The target is a ribonuclease P protein component from Negativicutes: MVKRFTLPKCGRLCQTKSFQAVYRSGKSYTNKLLVLYVLPNRSGKRRIGFAAGKRLGPAVVRNRLKRLLREAYRLHQGEILNGVDLVLVARQPLVKAGQAQTTKAFLEICSKAKLMAEKL

The starting binder is a nanobody: QVQLQESGGGLVQAGGSLTLSCAVSGLTSIIKATGWFRQAPGKEREFVAAIGRRDGYTYYTDSVKGRFTISRDNAKNTVFLQMNSLKPEDTAVYYCAARVIDDDLGVRFPNLYEYWGQGTQVTVSS

Co-folded model of the target and the binder:
């Protein structure tokens, strides 16, 4: 969970060192739309970063992609296990996807990574 | 499967130049990016440069920007690393690697590359 008015909410995971740790040591999972990197942590909490690489397009495109990813996570974050640092990355086909497709892909990749909490 | 073979390594004096080549063979159509990594004795393997197979987009680690140039010849399935203004700290075994995922943020990380060459030694004397 991320709070808007505290010290940088995503900033520690968005910092170069935090991103590098997840990429360097984490396990990757892929589907058509997304890549998810997962690194277990010692805090017992969950942190997540959202990324869209420069070759996906200009800033307006990349910001839209990050919003799609962030919204999928925001709506379903209570369904995801803690104790992990995550980086969720847009792949090229996400450029033409909407929110529903993004959310479905997010839940599918989390299931693939065995991050889903028991369904209610 | 994909196979990678490096060549062009050797001994060179500081300030000199070398060109490394990476021949890529096999099922090359699955390759999304090719990169160079290096490993000095006692150190972790580190990212040097990468190039996208289709779009030719290039990536460099900061310590080699302006000195090294990665390029490709897709018709010959070969990737090149031109190394200029070499320094003793560039001494390492250089590895060519290829990946099948198009996430450009992951190009810097060796554990995200599926195929690796055997490496070629570059030694820069002072």
């Amino acid at each position: 969970m991320v709070k808007r008015f505290t010290l940088p909410k995503c900033g520690r995971l968005c910092q170069t060192k935090s991103f590098q740790a997840v990429y360097r040591s984490g396990k990757s999972y892929t589907n058509k739309l997304l890549v998810l990197y997962v690194l277990p942590n010692r805090s017992g909490k969950r942190r997540i970063g959202f990324a869209a690489g420069k070759r996906l397009g200009p800033a307006v495109v990349r910001n839209r992609l990050k919003r799609l990813l962030r919204e999928a996570y925001r709506l379903h974050q209570g369904e995801i296990l803690n104790g992990v640092d995550l980086v969720l990355v847009a792949r090229q086909p996400l450029v033409k996807a909407g929110q529903a497709q993004t959310t479905k892909a997010f839940l599918e990749i989390c299931s693939k990574a065995k991050l889903m909490a028991e369904k209610l | 499967q994909v196979q990678l073979q490096e060549s062009g390594g050797g001994l060179v004096q500081a300030g000199g130049s070398l060109t490394l080549s990476c021949a890529v063979s096999g099922l090359t159509s699955i390759i999304k990016a090719t990169g160079w990594f290096r490993q000095a004795p006692g150190k972790e393997r580190e990212f040097v440069a990468a190039i996208g197979r289709r779009d030719g987009y290039t990536y460099y680690t900061d310590s080699v920007k302006g000195r090294f140039t990665i390029s490709r010849d897709n018709a010959k399935n070969t990737v090149f690393l031109q190394m200029n203004s070499l320094k003793p700290e560039d001494t390492a075994v250089y590895y060519c690697a290829a990946r099948v995922i198009d996430d450009d943020l992951g190009v810097r990380f060796p554990n995200l590359y599926e195929y690796w060459g055997q490496g070629t030694q570059v030694t820069v004397s002072s």

The site combines helical target residues (Tyr23, Arg24, Lys54, Arg55), strand residues (Val35, Tyr37, Ala51, Val89) and loop residues (Gly26, Gly53, Arg91). The nanobody meets it mainly through CDR3, with help from CDR2. All structures and binding effects here come from computation, not measurement.

Numbering runs sequentially along each chain, not by an antibody scheme. Every replacement is in the binder, and the parent is the best design so far.

## Variant 1: position 57

Q: In CDR2, Tyr57 only grazes the target's Lys54 and Arg55. What does Tyr57Ile do?

A: Predicted affinity is essentially unchanged, and the parent stays. Ile57 rests against target Arg55 and binder Asn111 gains contact with target Arg24, without evident benefit.

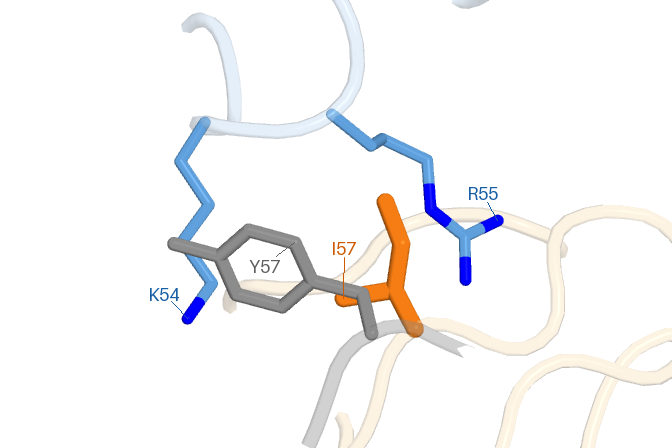
Tyr57Ile beside target Lys54 and Arg55, with the old side chain gray, the new one orange and target residues blue. Throughout, dashed lines are the polar contacts of just the one model drawn; the text counts only contacts that most of the models share.

## Variant 2: position 104

Q: In CDR3, Asp104 lies against the target's Gly53 and Arg55 and hydrogen-bonds to its Lys54 backbone. What follows from Asp104Arg?

A: Computed binding goes down sharply, and the variant is dropped. It cannot be placed reliably on the target. A positive side chain is probably unwelcome beside this lysine and arginine.

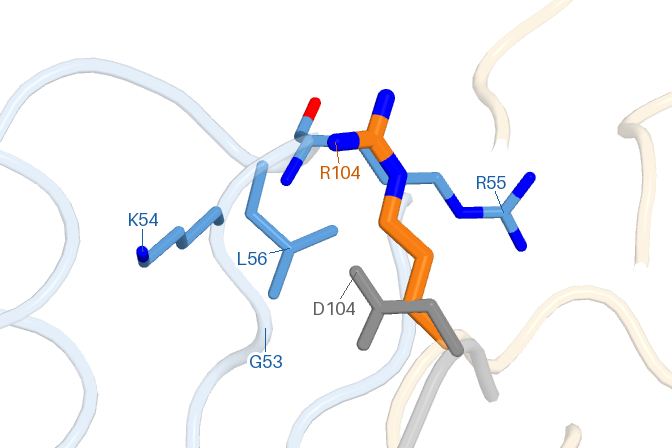
Asp104Arg, laid onto the parent's pose, with target Gly53, Lys54 and Arg55.

## Variant 3: position 106

Q: Gly106 in CDR3 brushes the target's Tyr23 and Tyr37. How does Gly106Ala fare?

A: Predicted affinity increases, making this the parent. Ala106 sits against target Tyr23, while binder Tyr57, Leu105 and Asn111 gain contact with target Arg55, Gly53 and Arg24, respectively. The methyl group may fill a small gap and steady the loop.

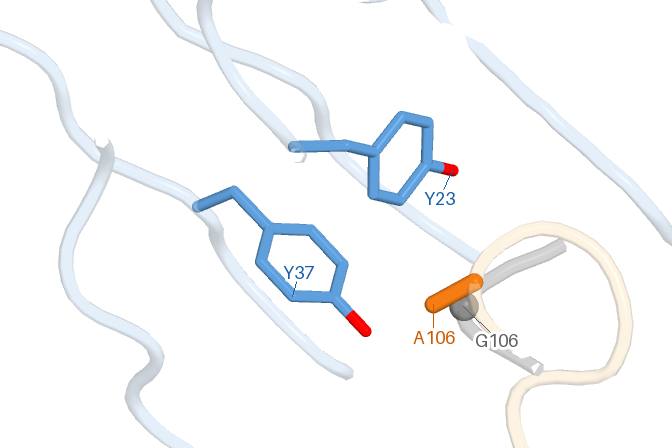
Gly106Ala with target Tyr23 and Tyr37.

## Variant 4: positions 102, 103, 104 and 112

Q: Asp102 and Asp104 form salt bridges with target Arg91 and Arg55, respectively. Asp103 hydrogen-bonds to target Tyr37 and touches Val89, while Leu112 meets target Tyr23 and Tyr37. What about Asp102Tyr, Asp103Leu, Asp104Asn and Leu112Tyr together?

A: Predicted affinity falls steeply, so the parent stands. No dependable binding arrangement emerges. Stripping the acidic run from a loop facing arginines is a plausible cause, though no replacement is isolated.

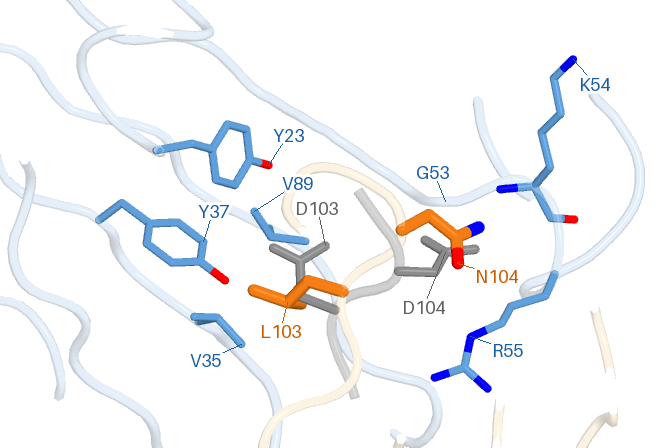
Asp103Leu and Asp104Asn, laid onto the parent's pose, with target Tyr23, Tyr37, Arg55 and Val89.

## Variant 5: positions 101, 102, 106 and 109

Q: Ile101 contacts target Thr30 and Val35, and Asp102 pairs with target Arg91. Ala106 touches target Tyr23, as does Phe109, which also reaches Gln20 and Arg24. What comes of Ile101Leu, Asp102Tyr, Ala106Tyr and Phe109Leu?

A: The set is predicted to impair binding severely and is discarded. Its position on the target is uncertain. The lost charge or crowding at binder position 106 could each contribute.

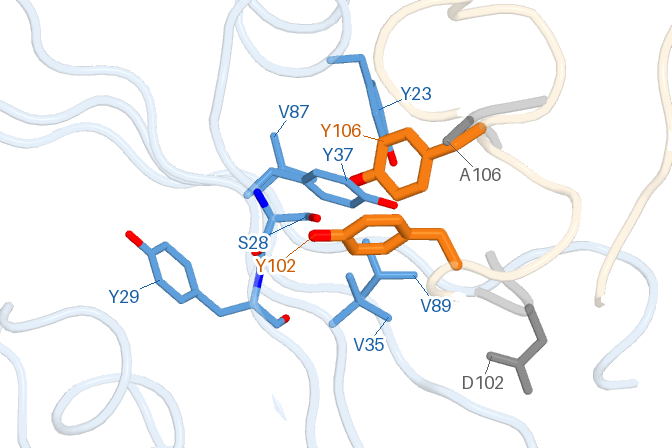
Asp102Tyr and Ala106Tyr, laid onto the parent's pose, with target Tyr23, Val35, Tyr37 and Val89.

## Variant 6: position 52

Q: Gly52 in CDR2 has no lasting target contact. What happens with Gly52Phe?

A: Computed binding goes up, and Phe52 is carried forward. Its ring lies against target Arg55, and binder Asp104 regains contact with target Gly53 and hydrogen-bonds to the backbone of Lys54 and Arg55. Aromatic rings pair well with arginine, which may help seat this parent's CDR3.

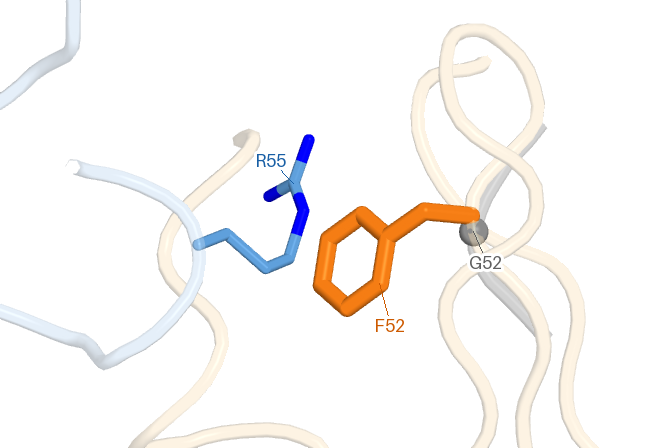
Gly52Phe with target Arg55.

## Variant 7: positions 57, 99, 104 and 111

Q: Tyr57 touches target Arg55, and Arg99 hydrogen-bonds to target Tyr37. Asp104 bonds to the target backbone at Lys54 and Arg55, and Asn111 does so at Tyr23 and Arg24. How do Tyr57Phe, Arg99Trp, Asp104Tyr and Asn111Tyr fare?

A: There is a large decrease in predicted affinity, and the parent remains. The model finds no convincing fit. Bulky rings may be poor substitutes for compact backbone-binding groups, but blame cannot be assigned.

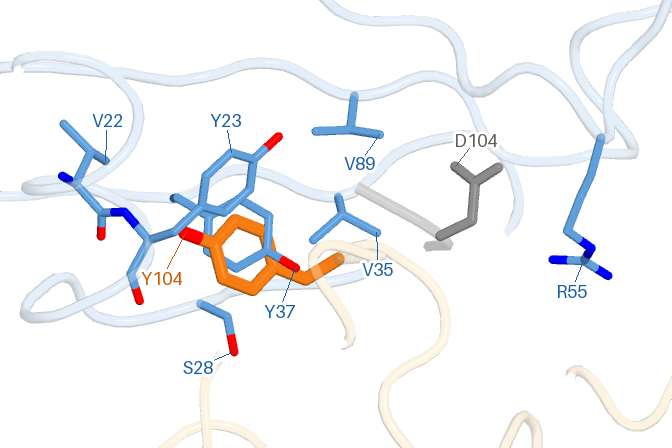
Asp104Tyr, laid onto the parent's pose, with target Arg55, Tyr23 and Tyr37.

## Variant 8: positions 55, 57, 105 and 111

Q: Binder Asp55 forms a salt bridge with target Arg55, which Tyr57 also touches. Leu105 contacts target Ala51 and Gly53, and Asn111 bonds to the target's Tyr23 and Arg24 backbone. What do Asp55Gln, Tyr57Gln, Leu105Val and Asn111Gln do?

A: Computed binding holds about level, so the parent is kept. Gln55 only skims target Arg55, while Gln57 rests on it. Val105 meets target Tyr23 and Val89, and Gln111 bonds to the target's Tyr23 and Gly26 backbone. These contacts may offset the losses, which include binder Arg99's bond to target Tyr37.

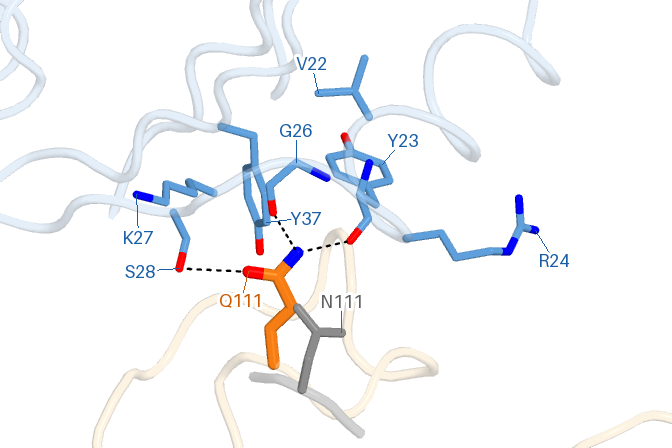
Asn111Gln, with the parent laid onto the new pose, beside target Tyr23, Arg24 and Gly26.

## Variant 9: position 102

Q: Asp102 forms a salt bridge with target Arg91 and a backbone hydrogen bond to target Arg55. What is the effect of Asp102Ala?

A: Predicted affinity decreases, and Asp102 stays. Alanine preserves the backbone bond but loses the salt bridge, and binder Asp103 leaves target Val89. The carboxylate itself therefore seems to matter.

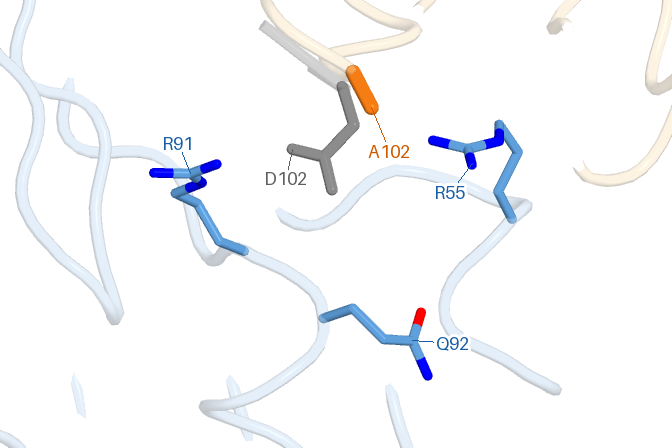
Asp102Ala with target Arg55, Arg91 and Gln92.

## Variant 10: positions 99 and 114

Q: At the ends of CDR3, Arg99 hydrogen-bonds to target Tyr37 and Glu114 makes no regular target contact. What about Arg99Asn with Glu114Asp?

A: The pair is predicted to improve binding and is adopted. Neither new residue keeps contact with the target. Binder Asp102 now lies against target Arg91, and Asp103 gains a hydrogen bond to target Tyr23.

However, binder Ile101 leaves target Thr30, Leu105 leaves target Ala51 and Gly53, and binder Lys32 approaches the like-charged target Arg91. The contacts give no clear explanation, though shedding positive charge may suit this basic surface.

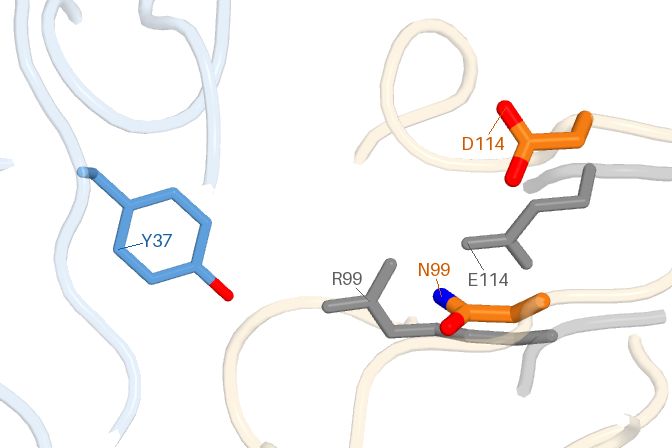
Arg99Asn and Glu114Asp with target Tyr37.

## Variant 11: positions 57, 105, 109 and 112

Q: Tyr57 touches target Arg55, while Leu105, Phe109 and Leu112 cluster around target Tyr23. What follows from Tyr57Gly, Leu105Phe, Phe109Ser and Leu112Met?

A: Computed binding goes down heavily, leaving the parent in place. The complex cannot be modelled with confidence. Removing two rings while reshaping both leucines probably disrupts the nonpolar fit.

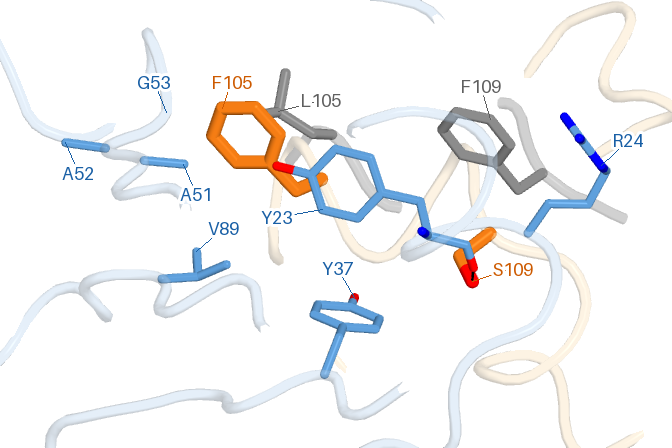
Leu105Phe and Phe109Ser with target Tyr23, Arg24, Ala51 and Val89.

## Variant 12: positions 103 and 105

Q: Asp103 hydrogen-bonds to target Tyr23 and Tyr37 and touches Val89, and Leu105 rests on target Tyr23. How do Asp103Tyr and Leu105Asn fare?

A: Predicted affinity falls a long way, and the pair is set aside. No trustworthy placement is found. Tyrosine may be too large for the aspartate's niche, and asparagine offers less nonpolar surface than leucine; either could be responsible.

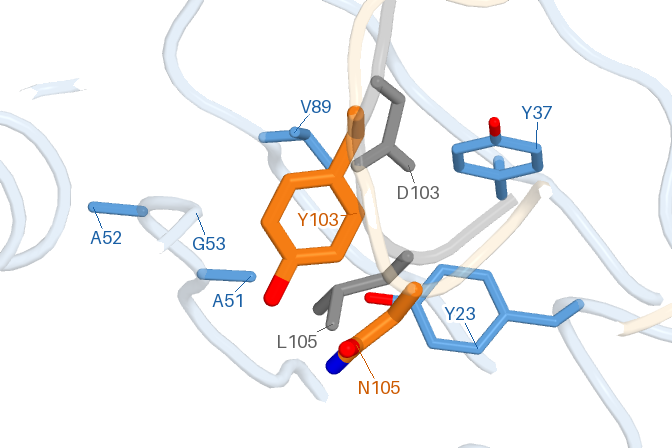
Asp103Tyr and Leu105Asn with target Tyr23, Tyr37 and Val89.

## Variant 13: positions 52, 100, 104 and 109

Q: Phe52 touches target Arg55, and Val100 has no persistent target contact. Asp104 forms a salt bridge with target Arg55 and bonds to the nearby backbone, while Phe109 covers target Gln20, Tyr23 and Arg24. What comes of Phe52Gly, Val100Asn, Asp104Glu and Phe109Tyr?

A: Predicted affinity rises, and this becomes the parent. Gly52 and Asn100 make no steady target contact. Glu104 keeps the salt bridge without the backbone bonds, Tyr109 stays on target Tyr23 and Arg24, and binder Asn111 shifts a backbone bond from target Tyr23 to Gly26. The contacts do not explain the gain, but Phe52 is evidently dispensable in this combination.

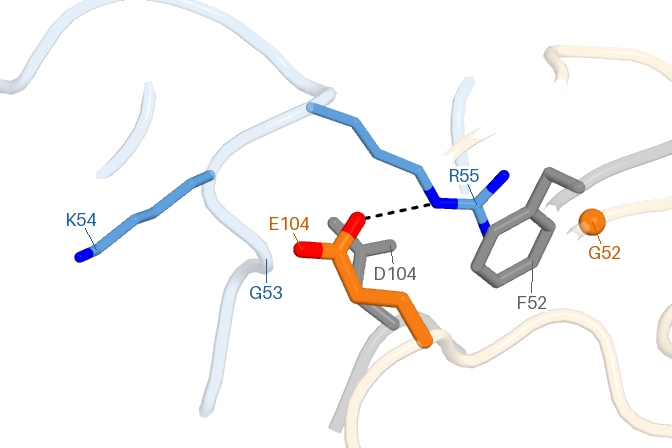
Asp104Glu and Phe52Gly with target Gly53, Lys54 and Arg55.

## Variant 14: positions 52, 104, 105 and 106

Q: Gly52 has no steady target contact, Glu104 pairs with target Arg55, and Leu105 and Ala106 touch target Tyr23. What do Gly52Phe, Glu104Asp, Leu105Glu and Ala106Gly do?

A: Together they are predicted to impair binding, so none is kept. Phe52 and Asp104 recover their earlier contacts and Glu105 touches target Tyr23, but Gly106 scarcely reaches it. Binder Asp102 loses its salt bridge to target Arg91. That loss and poorer nonpolar cover on target Tyr23 may outweigh the recovered contacts.

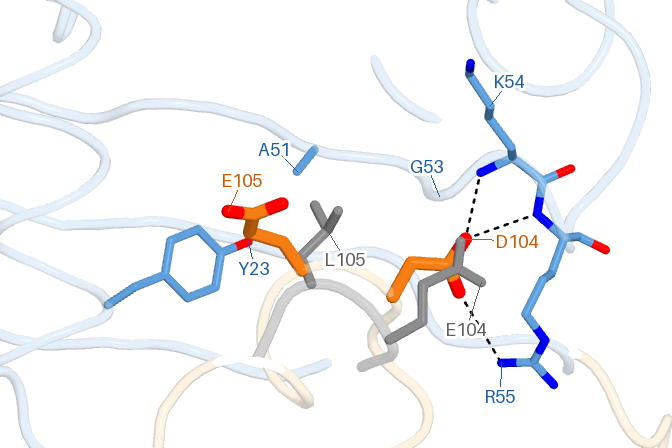
Glu104Asp and Leu105Glu with target Tyr23, Gly53, Lys54 and Arg55.

## Variant 15: positions 55 and 112

Q: Binder Asp55 forms a salt bridge with target Arg55, and Leu112 lies against target Tyr23 and Tyr37. What happens with Asp55Arg and Leu112Lys?

A: Computed binding goes down, and the parent is retained. The binder's new arginine touches target Arg55 without a salt bridge. Lys112 keeps contact with target Tyr37 and bonds to the backbone of Tyr23 and Gly26, while binder Asn111 loses its Gly26 bond and its packing on target Arg24. Added positive charge is a likely liability.

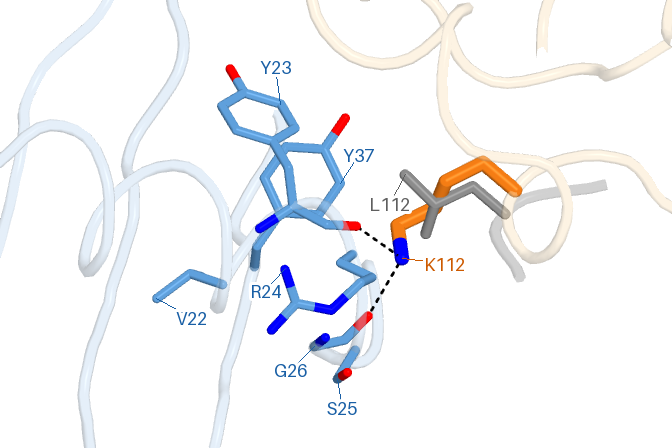
Leu112Lys with target Tyr23, Arg24, Gly26 and Tyr37.

## What this target wants

The best design is variant 13, with a confidently modelled interface and predicted affinity far above the start. It carries Arg99Asn, Val100Asn, Asp104Glu, Gly106Ala, Phe109Tyr and Glu114Asp.

Its sequence is: QVQLQESGGGLVQAGGSLTLSCAVSGLTSIIKATGWFRQAPGKEREFVAAIGRRDGYTYYTDSVKGRFTISRDNAKNTVFLQMNSLKPEDTAVYYCAANNIDDELAVRYPNLYDYWGQGTQVTVSS

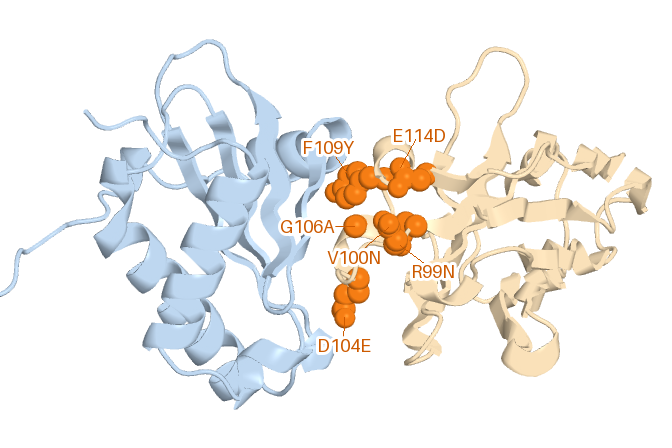
The final complex, with the target pale blue, the binder pale orange and side chains that differ from the start as orange spheres.

The predictions favor acidic side chains facing the target's arginines: binder Asp102 for Arg91, and Asp or Glu at binder position 104 for Arg55. Binder Asp55 also pairs with target Arg55, though its loss is tolerated in one combination.

Around target Tyr23 and Tyr37, they favor Asp103 for hydrogen bonding, with nonpolar cover from Leu105, a small Ala106, an aromatic at 109 and Leu112. An amide at binder position 111 suits the exposed target backbone from Tyr23 to Gly26. Several of these preferences rest on grouped replacements and are less certain. Binder position 57 is permissive, and a ring at 52 depends on context.

The predictions argue against adding positive charge near target Arg55, removing the acid at binder position 102, or crowding CDR3 with new bulky rings.